The target was the uncharacterized isomerase mll1393 from Mesorhizobium japonicum.

Target sequence: MQTRNYLLYDVFTTERLAGNPLAVVLDCKGLDTIAMQAIAREFNLSETVFVLPPDNPKHKNRIRIFTPDYEMPFAGHPTVGSAIALAELAGESGAGIFVLEENIGPVRCAVSRHDGAAFAEFDLAKLPEPLQLEADPQAIGAALGLAPHEIGFENHRVAFWSAGVPYVTIPVANLEAAGRIRLDNQAWSELAPRKSEWAFASPYVYCRETVNHESAFHVRMIVPGTPSYEDPATGSAAAAFAGAIMHFDAPTDGISQLWIEQGLEMGRPSRIRLELTVQGGKLASARIGGHAVKVADGKLFI

Starting nanobody, numbered sequentially along the chain: ELQLVESGGGLVQAGGSLTVSCAASGFTFSRYTMGWSRQAPGKERELVAGISSGGSTYYADTVKGRFTISRDNAKNTLYLQMNSLKPEDTAMYYCARGDYGRYDYPYFDYWGQGTQVTVSG

The predicted pose of the binder on its target:
């Protein structure tokens, strides 16, 4: 019987008890996959990270990422949270760059401080691409409990984008409309495109009106189900959403940094930073980043 | 409103074959992952087979090579062809529907009443 130390972080927030929670289990050499999955189920958070020695000694660590039910090859808030947690554990307070080995491959992470809080960001491995969706605003409205005229704003329209995980990006008129959405699972199942052979894509609802004046957009992401689940902060969806921003807003050449607020309605306010590098009217690169804050630590007796 | 009605269970000799079917209503059948689970007396329910809306299939190791899941979207019907049956296959067989595509793997959250399959010998 051995113990493992763990850290609990809230990711995409400077405030404790907000953002997307992450458990980080330390010193995981010698744990097998079955044990890691059981521990992730015990934490019952969106994801749990298991820290391992790197295969390449020039890299910071290897990490494995588990939901309560299965292992993921990569996920956004676990990468941001792990980068910050590992830097803080090492006593590193200044700017730094290191690599985390993930099942998808090496991920280059930049860790720094912004506004007195730890911040991390990583480059998207895959830029967003458009996917085909034939959407009727009336059907979208019915699935969200909104009138058809509440779907869309300015030149923004319903679209389907992926930077690895596809999302249906759904503009809505304003904060009031966003606050009223209630996902009808059956109606959604009739119009949703697939994200994989086993699953429909999730709605990613957004509007230009924001609660925090520093935010560029207010968003909500709801995973269909019985019951449905609203995610506090969704990095893969923000990555897909960069495609909609490029398509509809067409930012000028240069570097743009946008804060996206999420999780406000479900009670875990979160902020994701999206950085867009535009060259010749095209997205050349993008970054997902955010803050994270330590909430707790402890020991697992396993 | 949502209904899954299994049929075709019965008594069969070891080594025999049986097809069970499931009539579905109250949802757009062709858009959902469907599957079969079973529960033997005194045992936990186990996933037997799954089939996605696009026709991809999954089988538990205990039935692989002997059972075939299929669907007829025009008739809103799910099938399980069971060959080379063993006494260990004796169980109540439940038709199952996937949760609205929430999980990126075969996962089921709604079941019918079941049909009994009994393998003698």
């Amino acid at each position: 019987m051995q113990t493992r130390n763990y850290l609990l972080y809230d990711v995409f927030t400077t405030e404790r008890l907000a953002g997307n929670p992450l458990a980080v289990v330390l010193d995981c050499k010698g744990l097998d996959t079955i044990a890691m999955q059981a521990i992730a189920r015990e934490f019952n958070l969106s994801e749990t990270v298991f820290v391992l020695p790197p295969d390449n000694p020039k890299h910071k660590n290897r990490i494995r990422i588990f939901t309560p039910d299965y292992e993921m090859p990569f996920a956004g808030h676990p990468t941001v949270g792990s980068a910050i947690a590992l830097a803080e554990l090492a006593g590193e307070s200044g700017a730094g760059i290191f690599v985390l080995e993930e099942n998808i491959g090496p991920v280059r992470c930049a860790v720094s401080r912004h506004d007195g809080a730890a911040f991390a960001e990583f480059d998207l491995a895959k830029l967003p691409e458009p996917l085909q969706l034939e959407a009727d605003p009336q059907a979208i409205g019915a699935a969200l409990g909104l009138a058809p005229h509440e779907i869309g704003f300015e030149n923004h329209r319903v679209a389907f984008w992926s930077a690895g995980v596809p999302y249906v990006t759904i503009p809505v008129a304003n904060l009031e409309a966003a606050g009223r959405i209630r996902l009808d699972n059956q109606a959604w199942s009739e119009l949703a495109p697939r994200k994989s052979e086993w699953a429909f894509a999730s709605p990613y609802v957004y509007c230009r009106e924001t609660v925090n004046h520093e935010s560029a957009f207010h968003v909500r992401m709801i995973v269909p189900g019985t019951p449905s689940y609203e995610d506090p902060a969704t990095g893969s969806a923000a990555a897909a959403f960069a495609g909609a921003i490029m398509h509809f807003d067409a930012p000028t050449d240069g570097i743009s940094q946008l804060w996206i607020e999420q999780g406000l309605e479900m009670g875990r306010p979160s902020r994701i930073r999206l950085e867009l590098t535009v060259q010749g009217g095209k997205l050349a690169s993008a970054r997902i980043g955010g803050h994270a804050v330590k909430v707790a630590d402890g020991k697992l007796f396993i | 409103e949502l209904q899954l009605v299994e049929s075709g269970g019965g008594l069969v000799q070891a080594g025999g074959s049986l097809t069970v079917s499931c009539a579905a209503s109250g949802f757009t059948f062709s858009r959902y992952t469907m599957g079969w689970s079973r529960q033997a007396p005194g045992k936990e329910r186990e996933l037997v087979a799954g089939i996605s809306s696009g026709g991809s299939t999954y089988y538990a190791d205990t039935v692989k090579g002997r059972f075939t899941i299929s669907r007829d979207n025009a008739k809103n019907t799910l099938y399980l062809q069971m060959n080379s049956l063993k006494p260990e296959d004796t169980a109540m067989y439940y038709c199952a529907r996937g949760d609205y595509g929430r999980y990126d793997y075969p996962y089921f959250d709604y079941w019918g009443q079941g049909t009994q399959v009994t393998v003698s010998g």

All structures and binding outcomes here were predicted from computer models, and none was measured.

## Trial 1: Positions 52 and 105

We began with p.Ser52Leu/p.Tyr105His. The binder's Ser52, in CDR2, rested against the target's Glu197 and Trp198, while Tyr105, in CDR3, lay against the target's Asp69 and Tyr70.

Predicted binding was far weaker, so the starting sequence remained the working design. The nanobody could no longer be placed reliably, leaving no new contacts to inspect. Leucine may have crowded a tight spot, or histidine may have covered less surface than tyrosine.

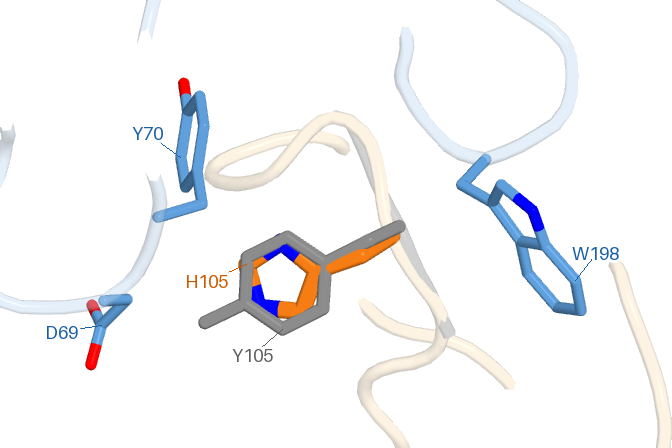
Here is p.Tyr105His near the target's Asp69, Tyr70 and Trp198, with the old side chain gray, the new one orange and target residues blue. Only one of the repeated predictions is pictured each time, with dashes for its possible hydrogen bonds; a bond that most other predictions lack is treated as absent in the text.

## Trial 2: Positions 33 and 98

Next came p.Thr33Ala/p.Gly98Glu. Thr33, in the binder's CDR1, leaned on the target's Trp198, and Gly98, in CDR3, had no lasting contact.

Predicted affinity increased greatly, and both swaps entered the working design. Ala33 still met Trp198, while Glu98 formed a salt bridge with the target's Arg194. Giving that positive charge an acidic partner was a plausible source of the gain, although alanine may have contributed too.

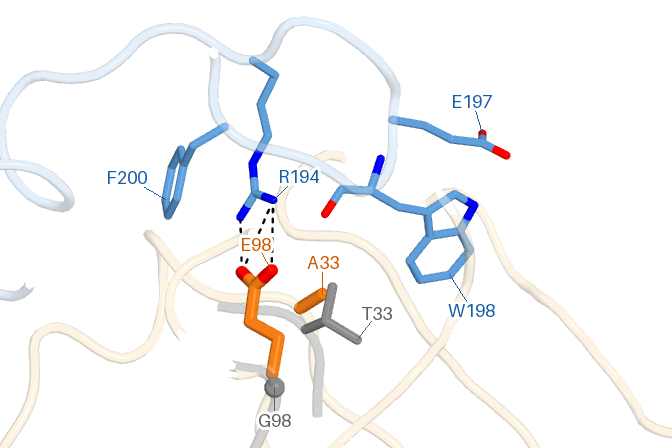
The swaps p.Thr33Ala/p.Gly98Glu appear with the target's Arg194, Glu197, Trp198 and Phe200.

## Trial 3: Positions 52, 98 and 107

This trial combined p.Ser52Thr/p.Glu98Asp/p.Tyr107Lys. Ser52 sat against the target's Glu197 and Trp198, Glu98 paired with its Arg194, and Tyr107, in CDR3, had no regular partner.

The set was predicted to be harmless, but offered no advantage and was dropped. Thr52 kept serine's contacts, Asp98 lost the salt bridge and only grazed Trp198, and Lys107 brushed the target's Asp69. Apparently the bridge was dispensable, unless the other swaps made up for it.

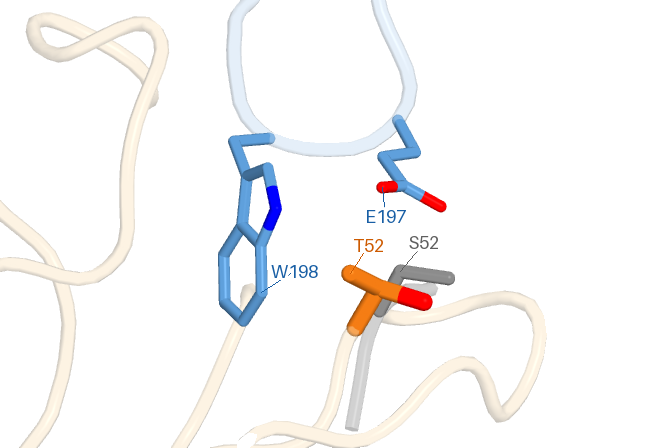
This view shows p.Ser52Thr beside the target's Glu197 and Trp198.

## Trial 4: Positions 98, 104 and 107

The swaps p.Glu98Asp/p.Asp104Asn/p.Tyr107Ser all fell in CDR3. Glu98 bridged to the target's Arg194, Asp104 hydrogen-bonded to its Ser196 and touched its Ala199, and Tyr107 made no steady contact.

Predicted affinity hardly moved, and the working design stayed. Asp98 again just skimmed the target's Trp198, and Ser107 found no partner. Asn104 lost Ala199 but kept the bond to Ser196, suggesting that a neutral polar group could do that job.

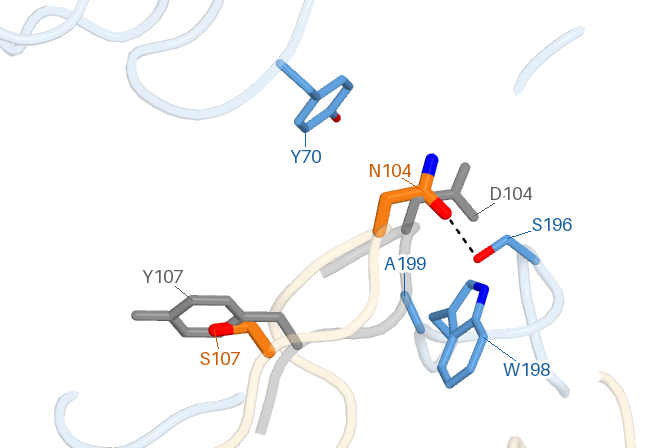
Here p.Asp104Asn/p.Tyr107Ser is drawn with the target's Tyr70, Ser196, Trp198 and Ala199.

## Trial 5: Positions 98 and 107

With p.Glu98Gly/p.Tyr107Ser, the binder's partner for the target's Arg194 reverted to glycine, and the unengaged Tyr107 again became serine.

The modelled interaction got much weaker, and the pair was discarded. Neither new residue held a contact, and the binder's neighbouring Asp99 lost its hold on the target's Gly225 and Thr226. Since Ser107 had been tolerated in trial 4, suspicion fell on glycine. Besides removing a charge, it may have made the loop too flexible to keep Asp99 in place.

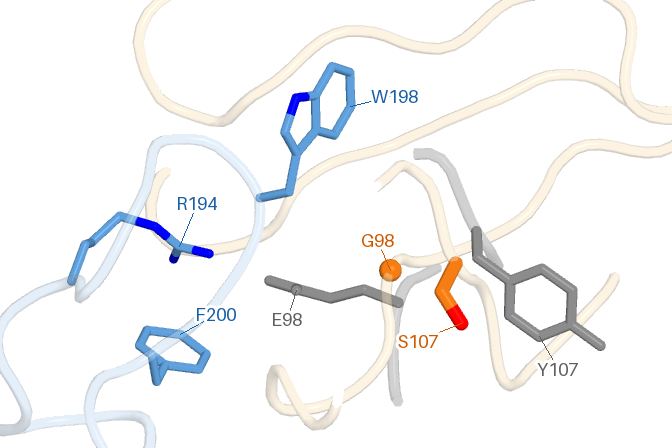
The target's Arg194, Trp198 and Phe200 accompany p.Glu98Gly/p.Tyr107Ser.

## Trial 6: Positions 53, 98 and 107

Then came p.Ser53Tyr/p.Glu98Asp/p.Tyr107Lys. Ser53, in CDR2, hydrogen-bonded to the target's Arg194, Glu98 paired with the same arginine, and Tyr107 had no stable contact.

Predicted binding was slightly stronger, and all three swaps joined the working design. Tyr53 lay against the target's Arg194 and Glu197, while Asp98 lightly touched its Arg194 and Trp198, and Lys107 its Asp69. The last two swaps had brought no gain alongside Thr52 in trial 3, so the broad tyrosine ring was the likeliest contributor, though it was not tested alone.

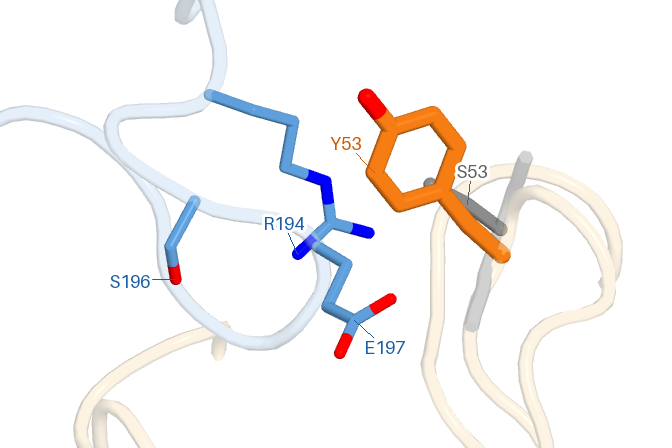
This close-up shows p.Ser53Tyr with the target's Arg194, Ser196 and Glu197.

## Trial 7: Positions 28, 50 and 53

The next set was p.Thr28Lys/p.Gly50Ser/p.Tyr53Ser. Thr28, in CDR1, hydrogen-bonded to the target's Glu190. In CDR2, Gly50 grazed the target's Trp198, and Tyr53 covered its Arg194 and Glu197.

Predicted affinity decreased a little, so nothing was kept. Lys28 touched Glu190 without the hydrogen bond, Ser50 pressed against Trp198, and Ser53 regained its bond to Arg194. The lost threonine bond, crowding at the tryptophan or the missing ring could each have carried a small cost.

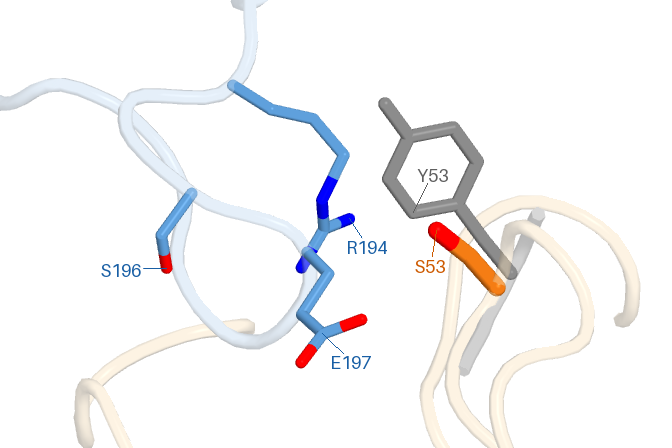
The reversion p.Tyr53Ser is seen beside the target's Arg194, Ser196 and Glu197.

## Trial 8: Positions 28 and 106

In p.Thr28His/p.Pro106Trp, aromatic side chains replaced Thr28, which bonded to the target's Glu190, and CDR3's Pro106, which rested on the target's Trp198.

This pair was predicted to be very harmful and was rejected. No dependable bound arrangement emerged, so contacts could not explain the loss. Exchanging a compact, rigid proline for tryptophan might have reshaped CDR3 or caused a clash, but histidine could not be cleared.

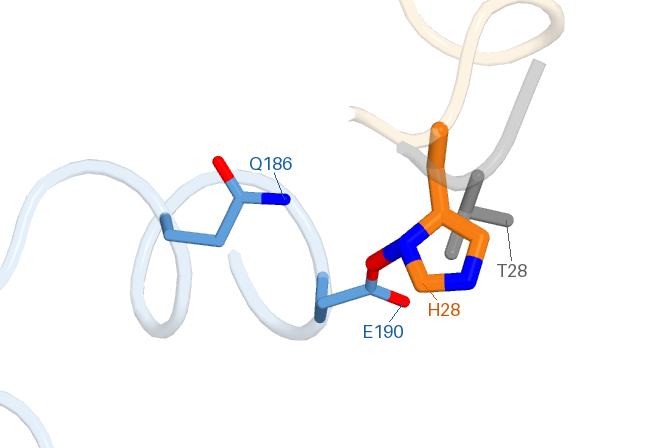
Here p.Thr28His appears with the target's Gln186 and Glu190.

## Trial 9: Position 109

A single swap followed, p.Asp109Gln, late in CDR3, where the aspartate had no steady contact with the target.

It was expected to enhance affinity slightly and became part of the working design. Gln109 itself only brushed the target's Thr226. Elsewhere, the binder's Lys107 gained a salt bridge to the target's Asp69, and the binder's Arg102 settled against the target's Pro224. The benefit may have been indirect, with the removal of a nearby negative charge freeing Lys107 to face the target.

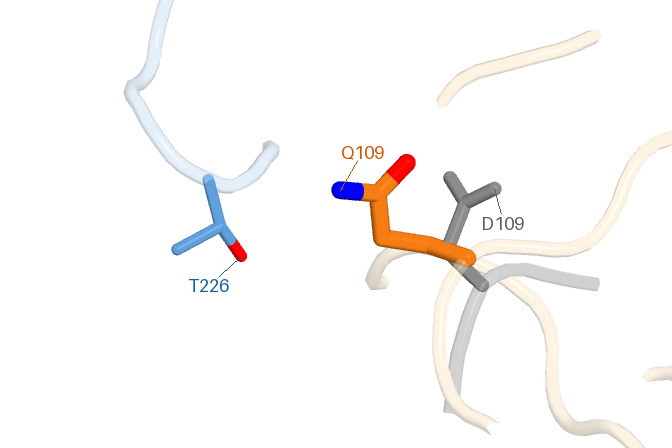
The swap p.Asp109Gln is shown next to the target's Thr226.

## Trial 10: Positions 51, 54 and 103

The swaps p.Ile51Tyr/p.Gly54Arg/p.Tyr103Phe changed residues with only glancing contacts. In CDR2, Ile51 was near the target's Trp198 and Gly54 near its Glu197. In CDR3, Tyr103 skimmed the target's Asp69, Trp198 and Ala199.

Predicted binding was weaker, and the working design stood. Tyr51 and Phe103 remained peripheral, Arg54 lay against Glu197, and the binder's Asp98 gained a salt bridge with the target's Arg194. However, the Lys107 bridge and Arg102 contact acquired in trial 9 disappeared. Those losses may have outweighed the gains, though no single swap could be blamed.

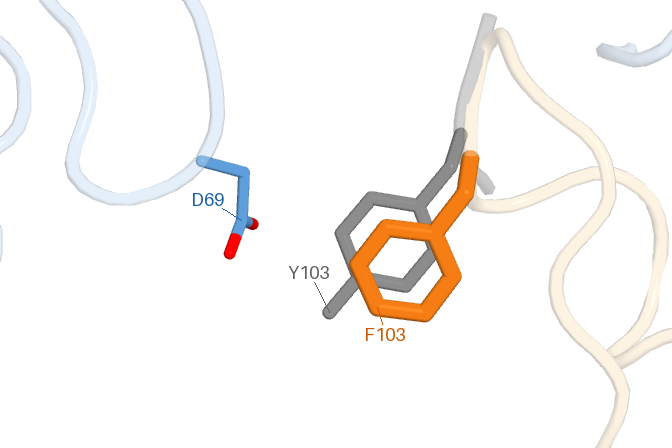
This view shows p.Tyr103Phe and the target's Asp69.

## Trial 11: Positions 28, 53 and 109

Next was p.Thr28Arg/p.Tyr53Ser/p.Gln109Asp. Beforehand, Thr28 bonded to the target's Glu190, Tyr53 lay over its Arg194 and Glu197, and Gln109 just reached its Thr226.

The modelled interaction was about as strong as before, and the swaps were not adopted. Arg28 formed a salt bridge with Glu190 and hydrogen-bonded to its backbone, Ser53 bonded to Arg194, and Asp109 lost touch with the target. Arginine may have offset small costs from the reversions. The binder's Lys107 kept its bridge, so that pairing did not strictly require Gln109.

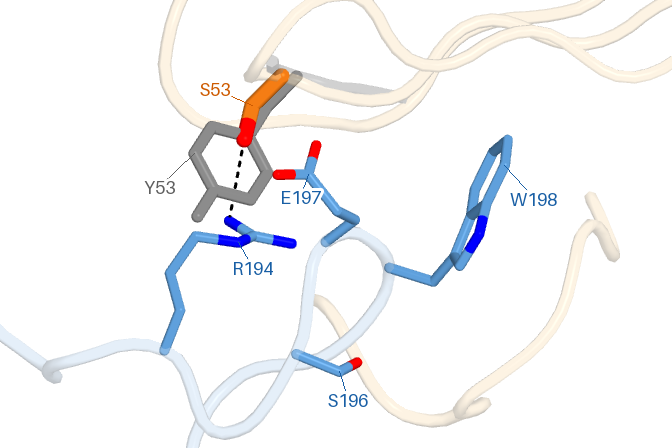
Here p.Tyr53Ser is drawn among the target's Arg194, Ser196, Glu197 and Trp198.

## Trial 12: Positions 28 and 53

The pair p.Thr28Lys/p.Tyr53Ser again replaced the threonine bonded to the target's Glu190 and the ring lying on its Arg194 and Glu197.

Predicted affinity was essentially unchanged, and the working design was retained. Lys28 rested against Glu190, while Ser53 hydrogen-bonded to Arg194 and the backbone of Glu197, perhaps compensating for the ring. This hinted that Ser50 had caused the dip in trial 7, although position 109 also differed.

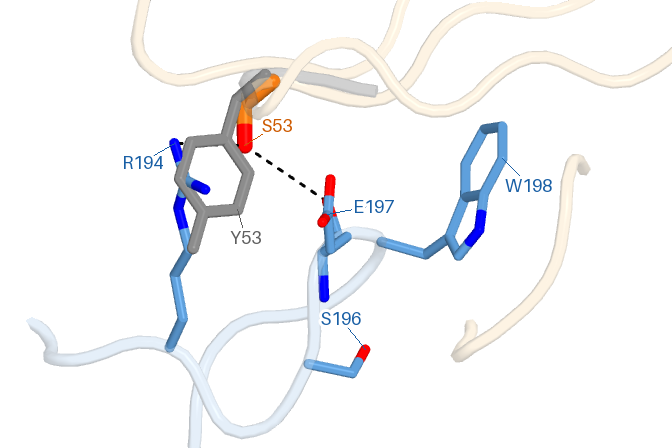
The target's Arg194, Ser196, Glu197 and Trp198 are shown around p.Tyr53Ser.

## Trial 13: Positions 28, 53 and 109 again

The set p.Thr28Lys/p.Tyr53Ser/p.Gln109Gly repeated those swaps facing the target's Glu190, Arg194 and Glu197, and also removed the glutamine that grazed its Thr226.

Predicted affinity decreased sharply, and the set was dropped. Lys28 still met Glu190, but Ser53 scarcely reached its partners and Gly109 had none. The binder's Asp99 lost contact with the target's Gly225 and the backbone of Thr226, and the binder's Tyr100 left the target's Asn185. Only Gly109 distinguished this design from trial 12, so it accounted for the drop in this setting. As at position 98, glycine probably loosened CDR3.

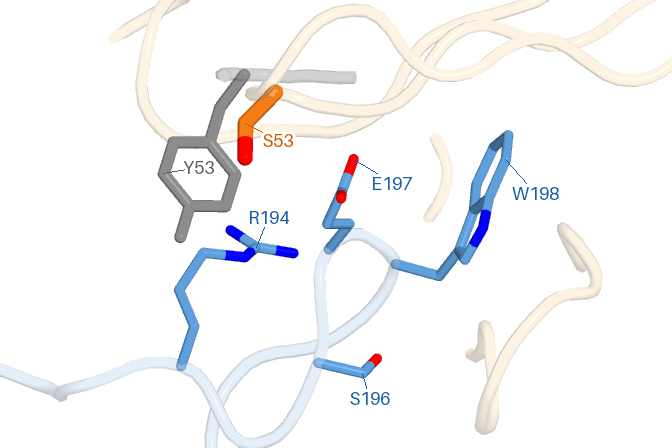
This close-up places p.Tyr53Ser beside the target's Arg194, Ser196, Glu197 and Trp198.

## Trial 14: Positions 53, 102 and 109

In p.Tyr53Ser/p.Arg102Lys/p.Gln109Asp, the newly varied residue was CDR3's Arg102, which lay along the target's Pro224 and Gly225 and hydrogen-bonded to its Pro227 backbone. Tyr53 covered the target's Arg194 and Glu197, and Gln109 brushed its Thr226.

The combination was expected to reduce affinity and was not kept. Lys102 retained only Gly225, Ser53 made faint contact, and Asp109 had no steady partner. Lysine preserved the charge but probably could not replace arginine's flat, hydrogen-bonding tip. The reversions, here without Arg28, may also have contributed.

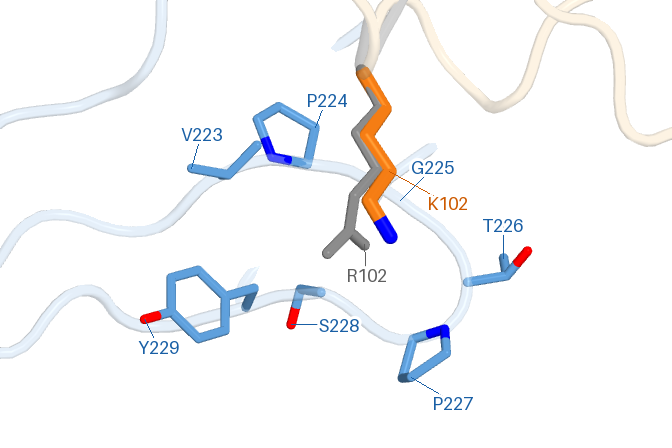
The swap p.Arg102Lys appears with the target's loop from Val223 to Tyr229.

## What the predictions favored

The best design came from trial 9 and carried p.Thr33Ala/p.Ser53Tyr/p.Gly98Asp/p.Tyr107Lys/p.Asp109Gln. Its predicted binding was far stronger than the starting nanobody's, and its interface was modelled with confidence.

Final sequence: ELQLVESGGGLVQAGGSLTVSCAASGFTFSRYAMGWSRQAPGKERELVAGISYGGSTYYADTVKGRFTISRDNAKNTLYLQMNSLKPEDTAMYYCARDDYGRYDYPKFQYWGQGTQVTVSG

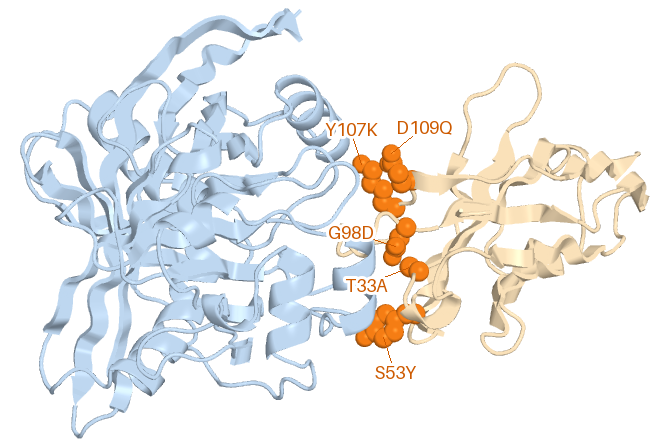
The whole final complex shows the target in pale blue and the binder in pale orange, with side chains that differ from the start as orange spheres.

The predictions favored a well-supported CDR3 spread across the target's loops. Asp99 and Arg102 held the target's stretch from Pro224 to Pro227, Tyr100 met its Asn185 and Gln186, and Gly101 bonded backbone to backbone with its Phe200. Aspartate or asparagine at binder position 104 served the target's Ser196, while Tyr105 and Lys107 engaged its Asp69.

Around the target's Arg194, Glu197 and Trp198, the models favored an acidic residue at binder position 98 and compact residues at 33, 52 and 106. Tyrosine at 53 had at most a slight edge over serine. In CDR1, Arg31 and Tyr32 held the target's Ser189, and threonine, lysine or arginine at 28 could face its Glu190.

The clearest thing to avoid was glycine at binder position 109, and probably at 98, even though the best design's side chains there hardly reached the target. Leucine at 52, histidine at 28 or 105, tryptophan at 106 and lysine at 102 also appeared only in designs with weaker predicted binding, but always alongside other swaps, so those warnings were less certain.